The binder covers a largely helical surface of the large ribosomal subunit protein mL53. Leucines and isoleucines give this surface a nonpolar floor, bordered by arginines and asparagines. The binder is a 92-residue minibinder that meets it mainly through its first and third helices. All structures and binding effects described here come from computation, not from measurement.

Target sequence: MGQLGVALRTLRSNVNLFRAIAKCQVAFDPYDYRSVSAREFLRRVNSPRVRRANPRLVVEATVRDGGGSGGAELVISFLDGRTLTLQPLDVDVKTIEREIALNIPVLTIYKLFEEETSGSAGFKG

Starting binder: SDAIEELVDAHDRTIDVSIDLVEKGAKDKKVRKEYRKEFKEARDKMKDFLKSLEEGEKEDKDEEDKEDRKELKRFVRRWIEGADIAIELLSR

The two are predicted to dock like this:
């Protein structure tokens, strides 16, 4: 793995990303092979490292209807009340972490100002 | 390695400030000014890292390096965009 690949792994595995998250809701069909990464993500957010970084993080898991086609869904609730919904079907856990990392800090503070400037809260290039 | 640690620290600082803003609110102009400075400092470090990524494009040896650099640039650009929005919001 090259230095750029090591840097990417460092960014995606940064447990401090979870400090901006209030809740992770994970639903998955345990017999659906496409949902393996959702289960892997569930293990990571319950890890001692994540618990130390954010002791207040709430993690909820739901087992979906079996039969192998129930898929998976993740709902990530940020501290400001915004949510990120992912359906990680046949993707790896690094993709899940990537999507979460790409949405912090934008999701964390953006909503604080929506009410002040109704309708004008877009990005400018 | 030191450059990636500085980038991660800059991003971690934006997380710290964001958490404080959520808890304290953003109505006090003195608070807005202090935290705007924090986002500006972090953004500047992110821009420095992005510049070094762009300067290094000619050193890529294979397709894996090119793809990893592209992905790193995507992260850093996204974080700079987020910081720019925060700076703009805190300037009101």
């Amino acid at each position: 793995m090259g230095q750029l690949g090591v840097a990417l792994r460092t960014l995606r595995s940064n447990v401090n990303l979870f400090r901006a998250i209030a809740k992770c809701q994970v639903a998955f069909d345990p017999y659906d092979y496409r949902s393996v990464s959702a289960r892997e993500f569930l293990r990571r957010v319950n890890s001692p490292r994540v618990r130390r970084a954010n002791p207040r993080l709430v993690v909820e898991a739901t087992v979906r209807d079996g039969g192998g086609s129930g898929g998976a869904e993740l709902v990530i609730s940020f501290l400001d009340g915004r949510t990120l919904t992912l359906q990680p079907l046949d993707v790896d856990v690094k993709t899940i972490e990537r999507e979460i990392a790409l949405n912090i800090p934008v999701l964390t503070i953006y909503k604080l100002f929506e009410e002040e400037t109704s309708g004008s809260a877009g990005f400018k290039g | 390695s030191d450059a990636i640690e500085e980038l991660v620290d800059a991003h971690d600082r934006t997380i710290d400030v964001s958490i404080d803003l959520v808890e304290k609110g953003a109505k006090d102009k003195k608070v807005r000014k202090e935290y705007r400075k924090e986002f500006k400092e972090a953004r500047d470090k992110m821009k420095d890292f992005l510049k070094s990524l762009e300067e290094g494009e000619k050193e890529d040896k294979d397709e894996e390096d090119k793809e990893d650099r592209k992905e790193l640039k995507r992260f850093v650009r996204r974080w700079i965009e987020g910081a720019d929005i925060a700076i703009e919001l805190l300037s009101r």

Each round mutates the template, the best binder so far, and is compared with it. Residues belong to the binder unless identified as the target's.

In round 1, the Ile15 to Val and Ala26 to Lys substitutions are predicted to reduce affinity greatly. Ile15, in helix 1, rests against target Leu17 and Ile104, whereas valine only grazes target Asn16 and Ile104. Lys26, in a loop, reaches target Glu116, but this apparently cannot offset the looser nonpolar fit.

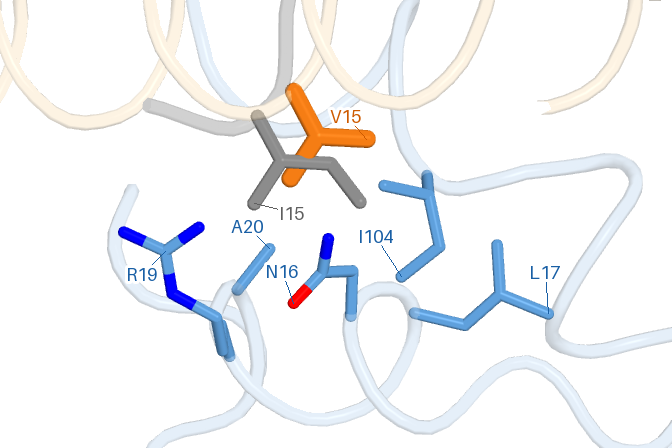
Ile15 to Val near target Asn16, Leu17 and Ile104, with the old side chain gray, the new one orange and target residues blue. Each close-up shows one of several predicted models, with close polar atoms joined by dashes; the description keeps to bonds found in a majority of the models.

With Arg78 to Tyr and Gly82 to Leu in round 2, predicted binding moves sharply downward. Tyrosine still touches target Leu102 but loses arginine's hydrogen bond to its backbone. Leu82 gains target Pro105 and Ile109, while Leu72 and Phe75 lose target Leu11 and Leu8, respectively. The added bulk may unseat helix 3.

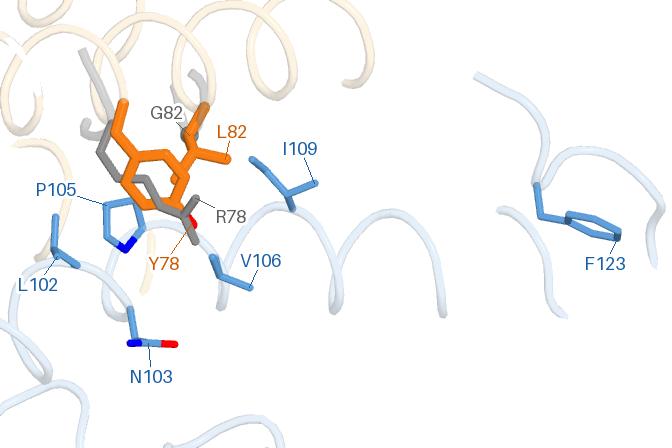
Arg78 to Tyr and Gly82 to Leu near target Leu102, Pro105 and Ile109.

Round 3 brings Ile4 to Glu and Arg69 to Tyr, and the prediction is a large loss. Ile4 covers target Ala7 and Thr10, but glutamate keeps only Ala7, and its charge probably suits that small nonpolar patch poorly. Tyr69 lies against target Leu4, as arginine does.

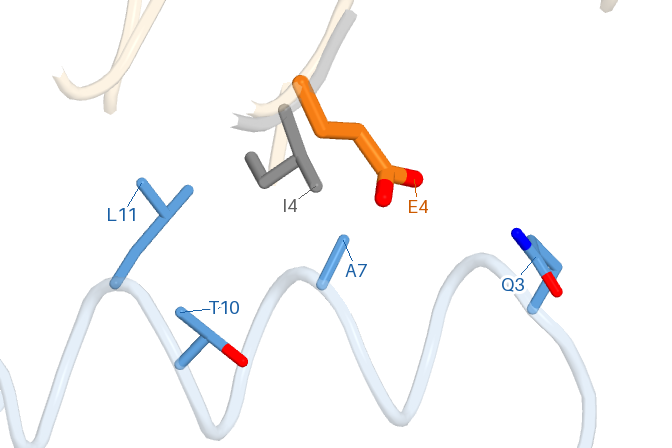
Ile4 to Glu beside target Ala7 and Thr10.

In round 4, Leu72 to Phe and Arg78 to Tyr are expected to weaken affinity greatly. Phe72 meets the same target residues as leucine: Leu4, Ala7, Leu8 and Leu11. Tyr78 again lacks the backbone hydrogen bond, and Leu7 parts from target Leu11. Either ring might crowd the interface.

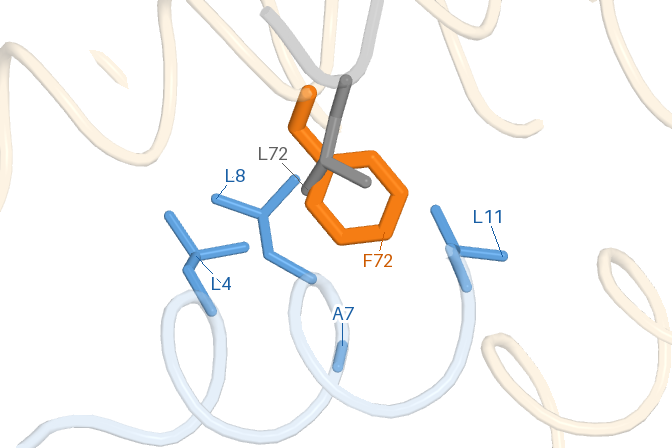
Leu72 to Phe among target Leu4, Ala7, Leu8 and Leu11.

For Ile19 to Tyr and Glu71 to Gln in round 5, computed binding falls steeply. In the template, Ile19 sits against target Arg19 and Leu79, and Glu71 forms a salt bridge with target Arg98. The mutant cannot be placed reliably on the target, so there are no new contacts to explain the result.

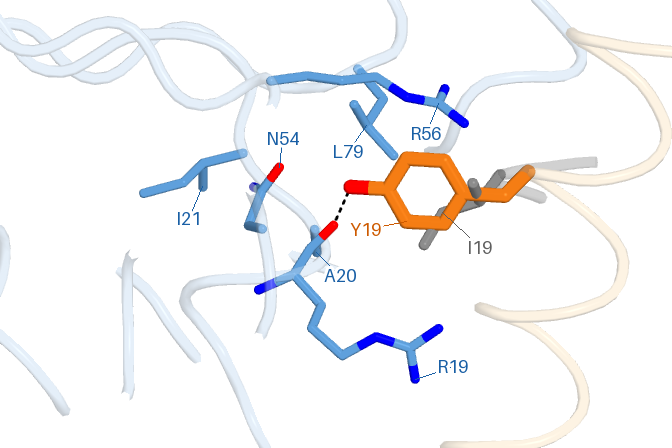
Ile19 to Tyr near target Arg19 and Leu79.

The predicted result of His11 to Gln and Phe75 to Trp, in round 6, is a gain. Gln11 settles against target Leu17, which histidine only brushes. Trp75 retains target Leu11, Arg12, Arg98 and Ala101 but gives up Leu8 and Leu102. Trp79 also gains target Leu17, so closer packing there may be the benefit. Both mutations enter the template.

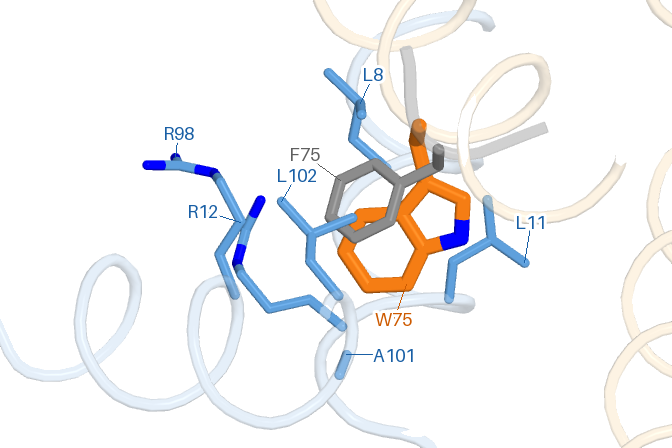
Phe75 to Trp near target Leu11, Arg12, Arg98 and Ala101.

In round 7, the Trp79 to Tyr and Ile85 to Leu substitutions greatly reduce predicted affinity. Tryptophan spans target Leu17, Ile104 and Pro105, while the smaller tyrosine reaches only Pro105. Leu85 preserves the contact with target Ile109, making the uncovered nonpolar surface the likelier cause.

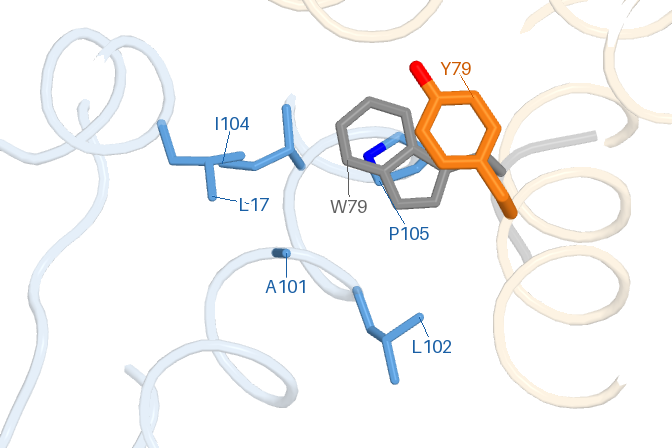
Trp79 to Tyr near target Leu17, Ile104 and Pro105.

With Ile15 to Met and Glu64 to Lys in round 8, modelled binding goes down. Methionine adds target Ala20 and Ile104 to Asn16 and Leu17, and position 64 has no lasting target contact in either form. The contacts do not explain the decline, though a flexible methionine costs more to immobilize than isoleucine.

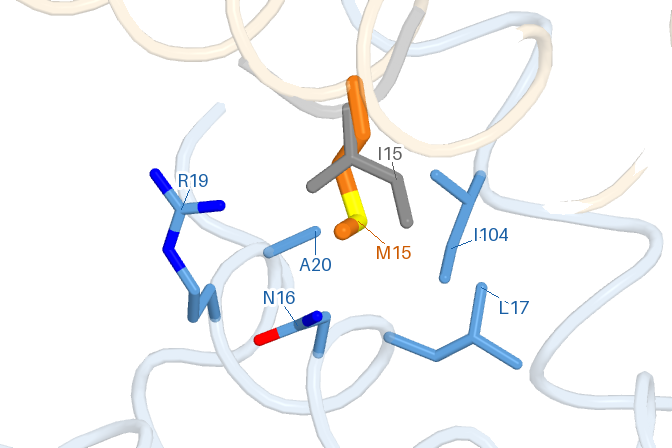
Ile15 to Met near target Asn16, Leu17, Ala20 and Ile104.

Round 9 pairs Ile4 to Thr with Ile15 to Thr, for a predicted loss. Thr4 keeps target Ala7 and Thr10, but Thr15 only skims target Asn16 and Leu17. Threonine is branched like isoleucine, yet smaller and more polar, and probably buries less nonpolar surface.

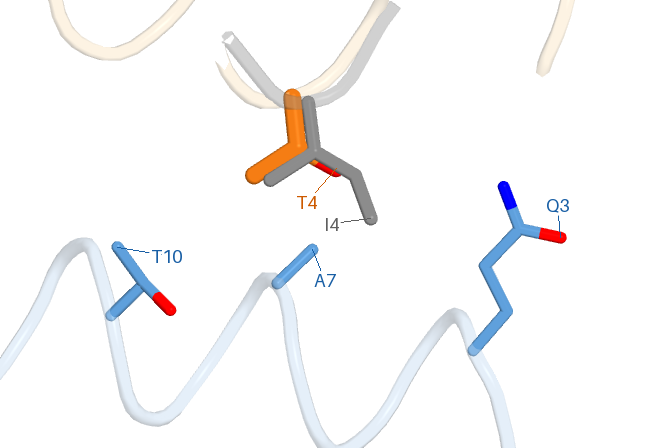
Ile4 to Thr beside target Ala7 and Thr10.

In round 10, Ala42 to Gly and Arg78 to Lys are predicted to be about neutral for affinity. Position 42, in helix 2, makes no steady contact with the target. Lys78 stays against target Leu102 without the backbone hydrogen bond. That bond thus appears dispensable, and its absence is unlikely to explain the Tyr78 results. The template is unchanged.

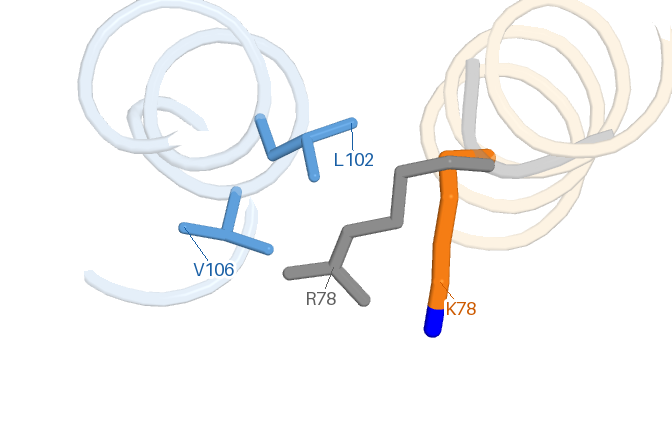
Arg78 to Lys beside target Leu102.

For Trp75 to Met and Arg78 to Val in round 11, predicted binding moves upward. Met75 holds target Leu11 and Arg12 but leaves Arg98 and Ala101. Val78 gives up the hydrogen bond and offers target Leu102 a wholly nonpolar partner. In helix 1, Val8 gains target Thr10, and Gln11 hydrogen-bonds to target Asn14. Smaller side chains may let both helices sit better, and the pair is carried forward.

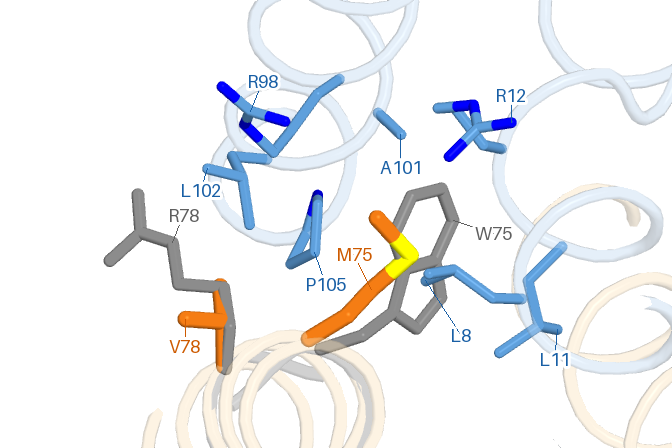
Trp75 to Met and Arg78 to Val near target Leu11, Arg12 and Leu102.

The computed outcome of Arg32 to Glu and Asp65 to Tyr, in round 12, is a large loss. Position 32, in helix 2, loses a faint contact with target Leu112, and position 65 trades one with target Leu4 for Gly2. Asp68 also leaves target Leu4, and Met75 leaves target Arg12. Helix 3 may be displaced, or the charge reversal may disfavor nearby target glutamates.

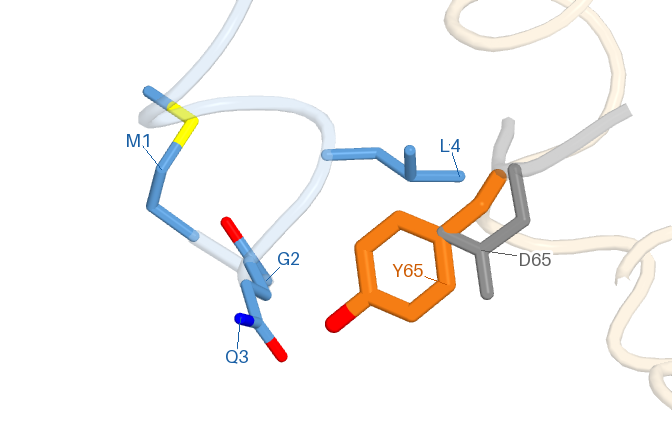
Asp65 to Tyr near target Gly2 and Leu4.

In round 13, the Thr14 to Ile and Leu21 to Ile substitutions enhance predicted affinity. Position 14 has no steady target contact before or after. Ile21 keeps target Thr108 and Leu112 but drops Lys111, while Met75 gains target Arg98 and Ala101. The mutated residues' contacts offer little explanation, although Ile14 might stabilize the binder's own fold. Both join the template.

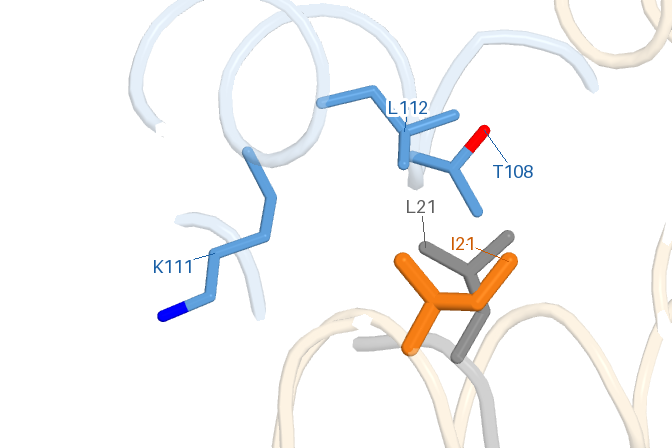
Leu21 to Ile near target Thr108, Lys111 and Leu112.

With Gln11 to Asn and Leu72 to His in round 14, expected binding drops sharply. Gln11 hydrogen-bonds to target Asn14 and the backbone of target Leu11, and the shorter asparagine makes neither bond. His72 keeps target Leu8 but loses Ala7, placing a polar ring on a nonpolar patch. Either mutation could be responsible.

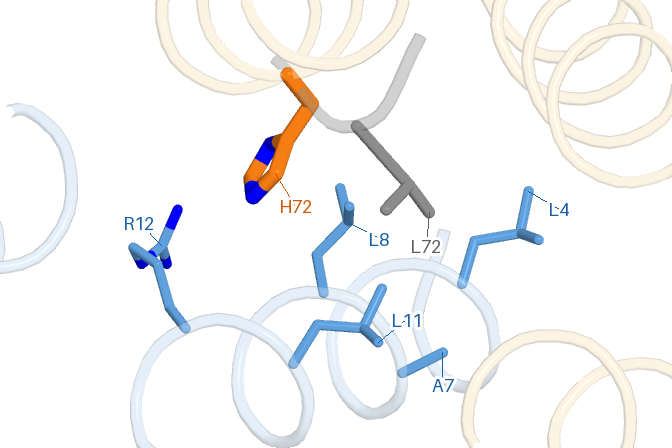
Leu72 to His near target Ala7 and Leu8.

Round 15 combines Met75 to Leu with Trp79 to Lys, and the prediction is a large loss. Leu75 retains target Leu11 and Leu102 but not Arg12, Arg98 or Ala101. Lys79 preserves a hydrogen bond to the backbone of target Ala101, yet trades target Leu17, Ile104 and Pro105 for Leu11. A slim, charged chain seems a poor replacement for the broad ring.

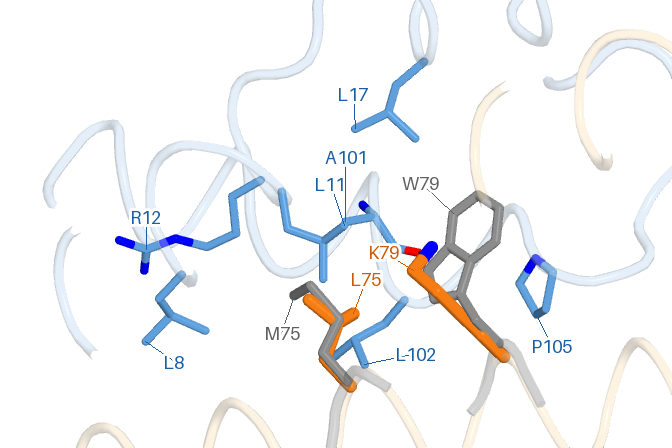
Met75 to Leu and Trp79 to Lys near target Leu11, Leu17, Ala101 and Pro105.

In round 16, Asp16 to Asn and Glu71 to Asp leave predicted affinity about the same. Asn16 replaces a salt bridge to target Arg19 with a hydrogen bond. The shorter Asp71 keeps target Leu8 but no longer reaches target Arg98. Neither salt bridge seems essential, which argues against blaming round 5 on the lost charge alone. The template stands.

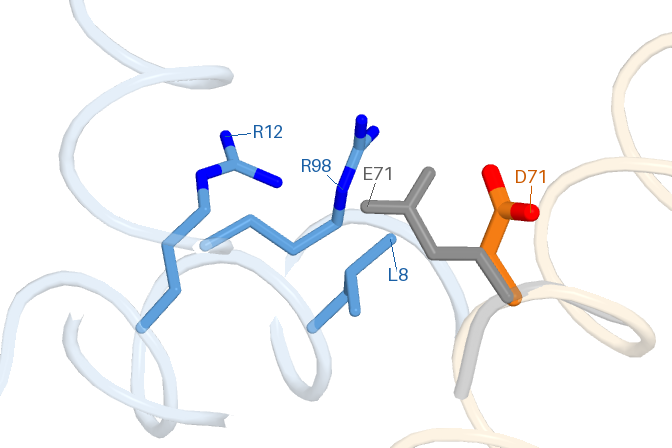
Glu71 to Asp near target Leu8 and Arg98.

For Val17 to Ala and Met75 to Leu in round 17, computed binding declines. Position 17 has no stable target contact, and Leu75 again misses target Arg98 and Ala101. Branched leucine may lack methionine's reach, though alanine could also loosen the binder's fold.

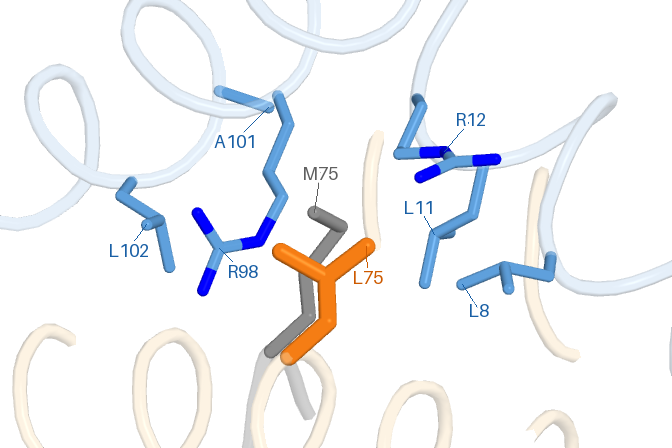
Met75 to Leu near target Leu11, Arg98 and Ala101.

The best design is the template from round 13, which carries Gln11, Ile14, Ile21, Met75 and Val78. It is predicted to bind far better than the starting design, with a confidently modelled interface.

Final binder: SDAIEELVDAQDRIIDVSIDIVEKGAKDKKVRKEYRKEFKEARDKMKDFLKSLEEGEKEDKDEEDKEDRKELKRMVRVWIEGADIAIELLSR

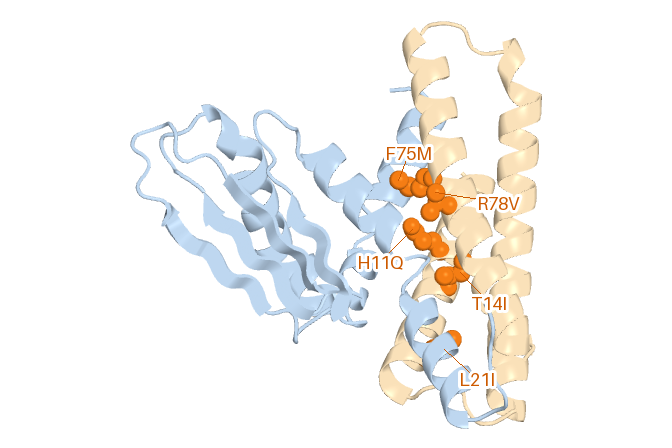
The final complex, with the target pale blue, the binder pale orange and side chains that differ from the start as orange spheres.

The predictions favor a binder that covers this target's nonpolar floor with closely fitted side chains, although paired mutations leave each individual contribution uncertain. In helix 1, they favor isoleucine at position 4 for target Ala7 and Thr10, at 15 for target Leu17, at 19 for target Leu79, and at 21 for target Thr108 and Leu112. Position 11 suits glutamine, which is long enough to hydrogen-bond to target Asn14. In helix 3, they favor leucine at 72 against target Ala7 and Leu8, long and flexible methionine at 75 between target Leu11 and Arg98, compact valine at 78 against target Leu102, and tryptophan at 79 across target Leu17, Ile104 and Pro105.

The salt bridges at positions 16 and 71 appear more forgiving. The predictions disfavor designs with smaller side chains at 15 or 79, polar ones at 4 or 72, leucine at 75, or aromatic rings at 19, 65, 72 or 78.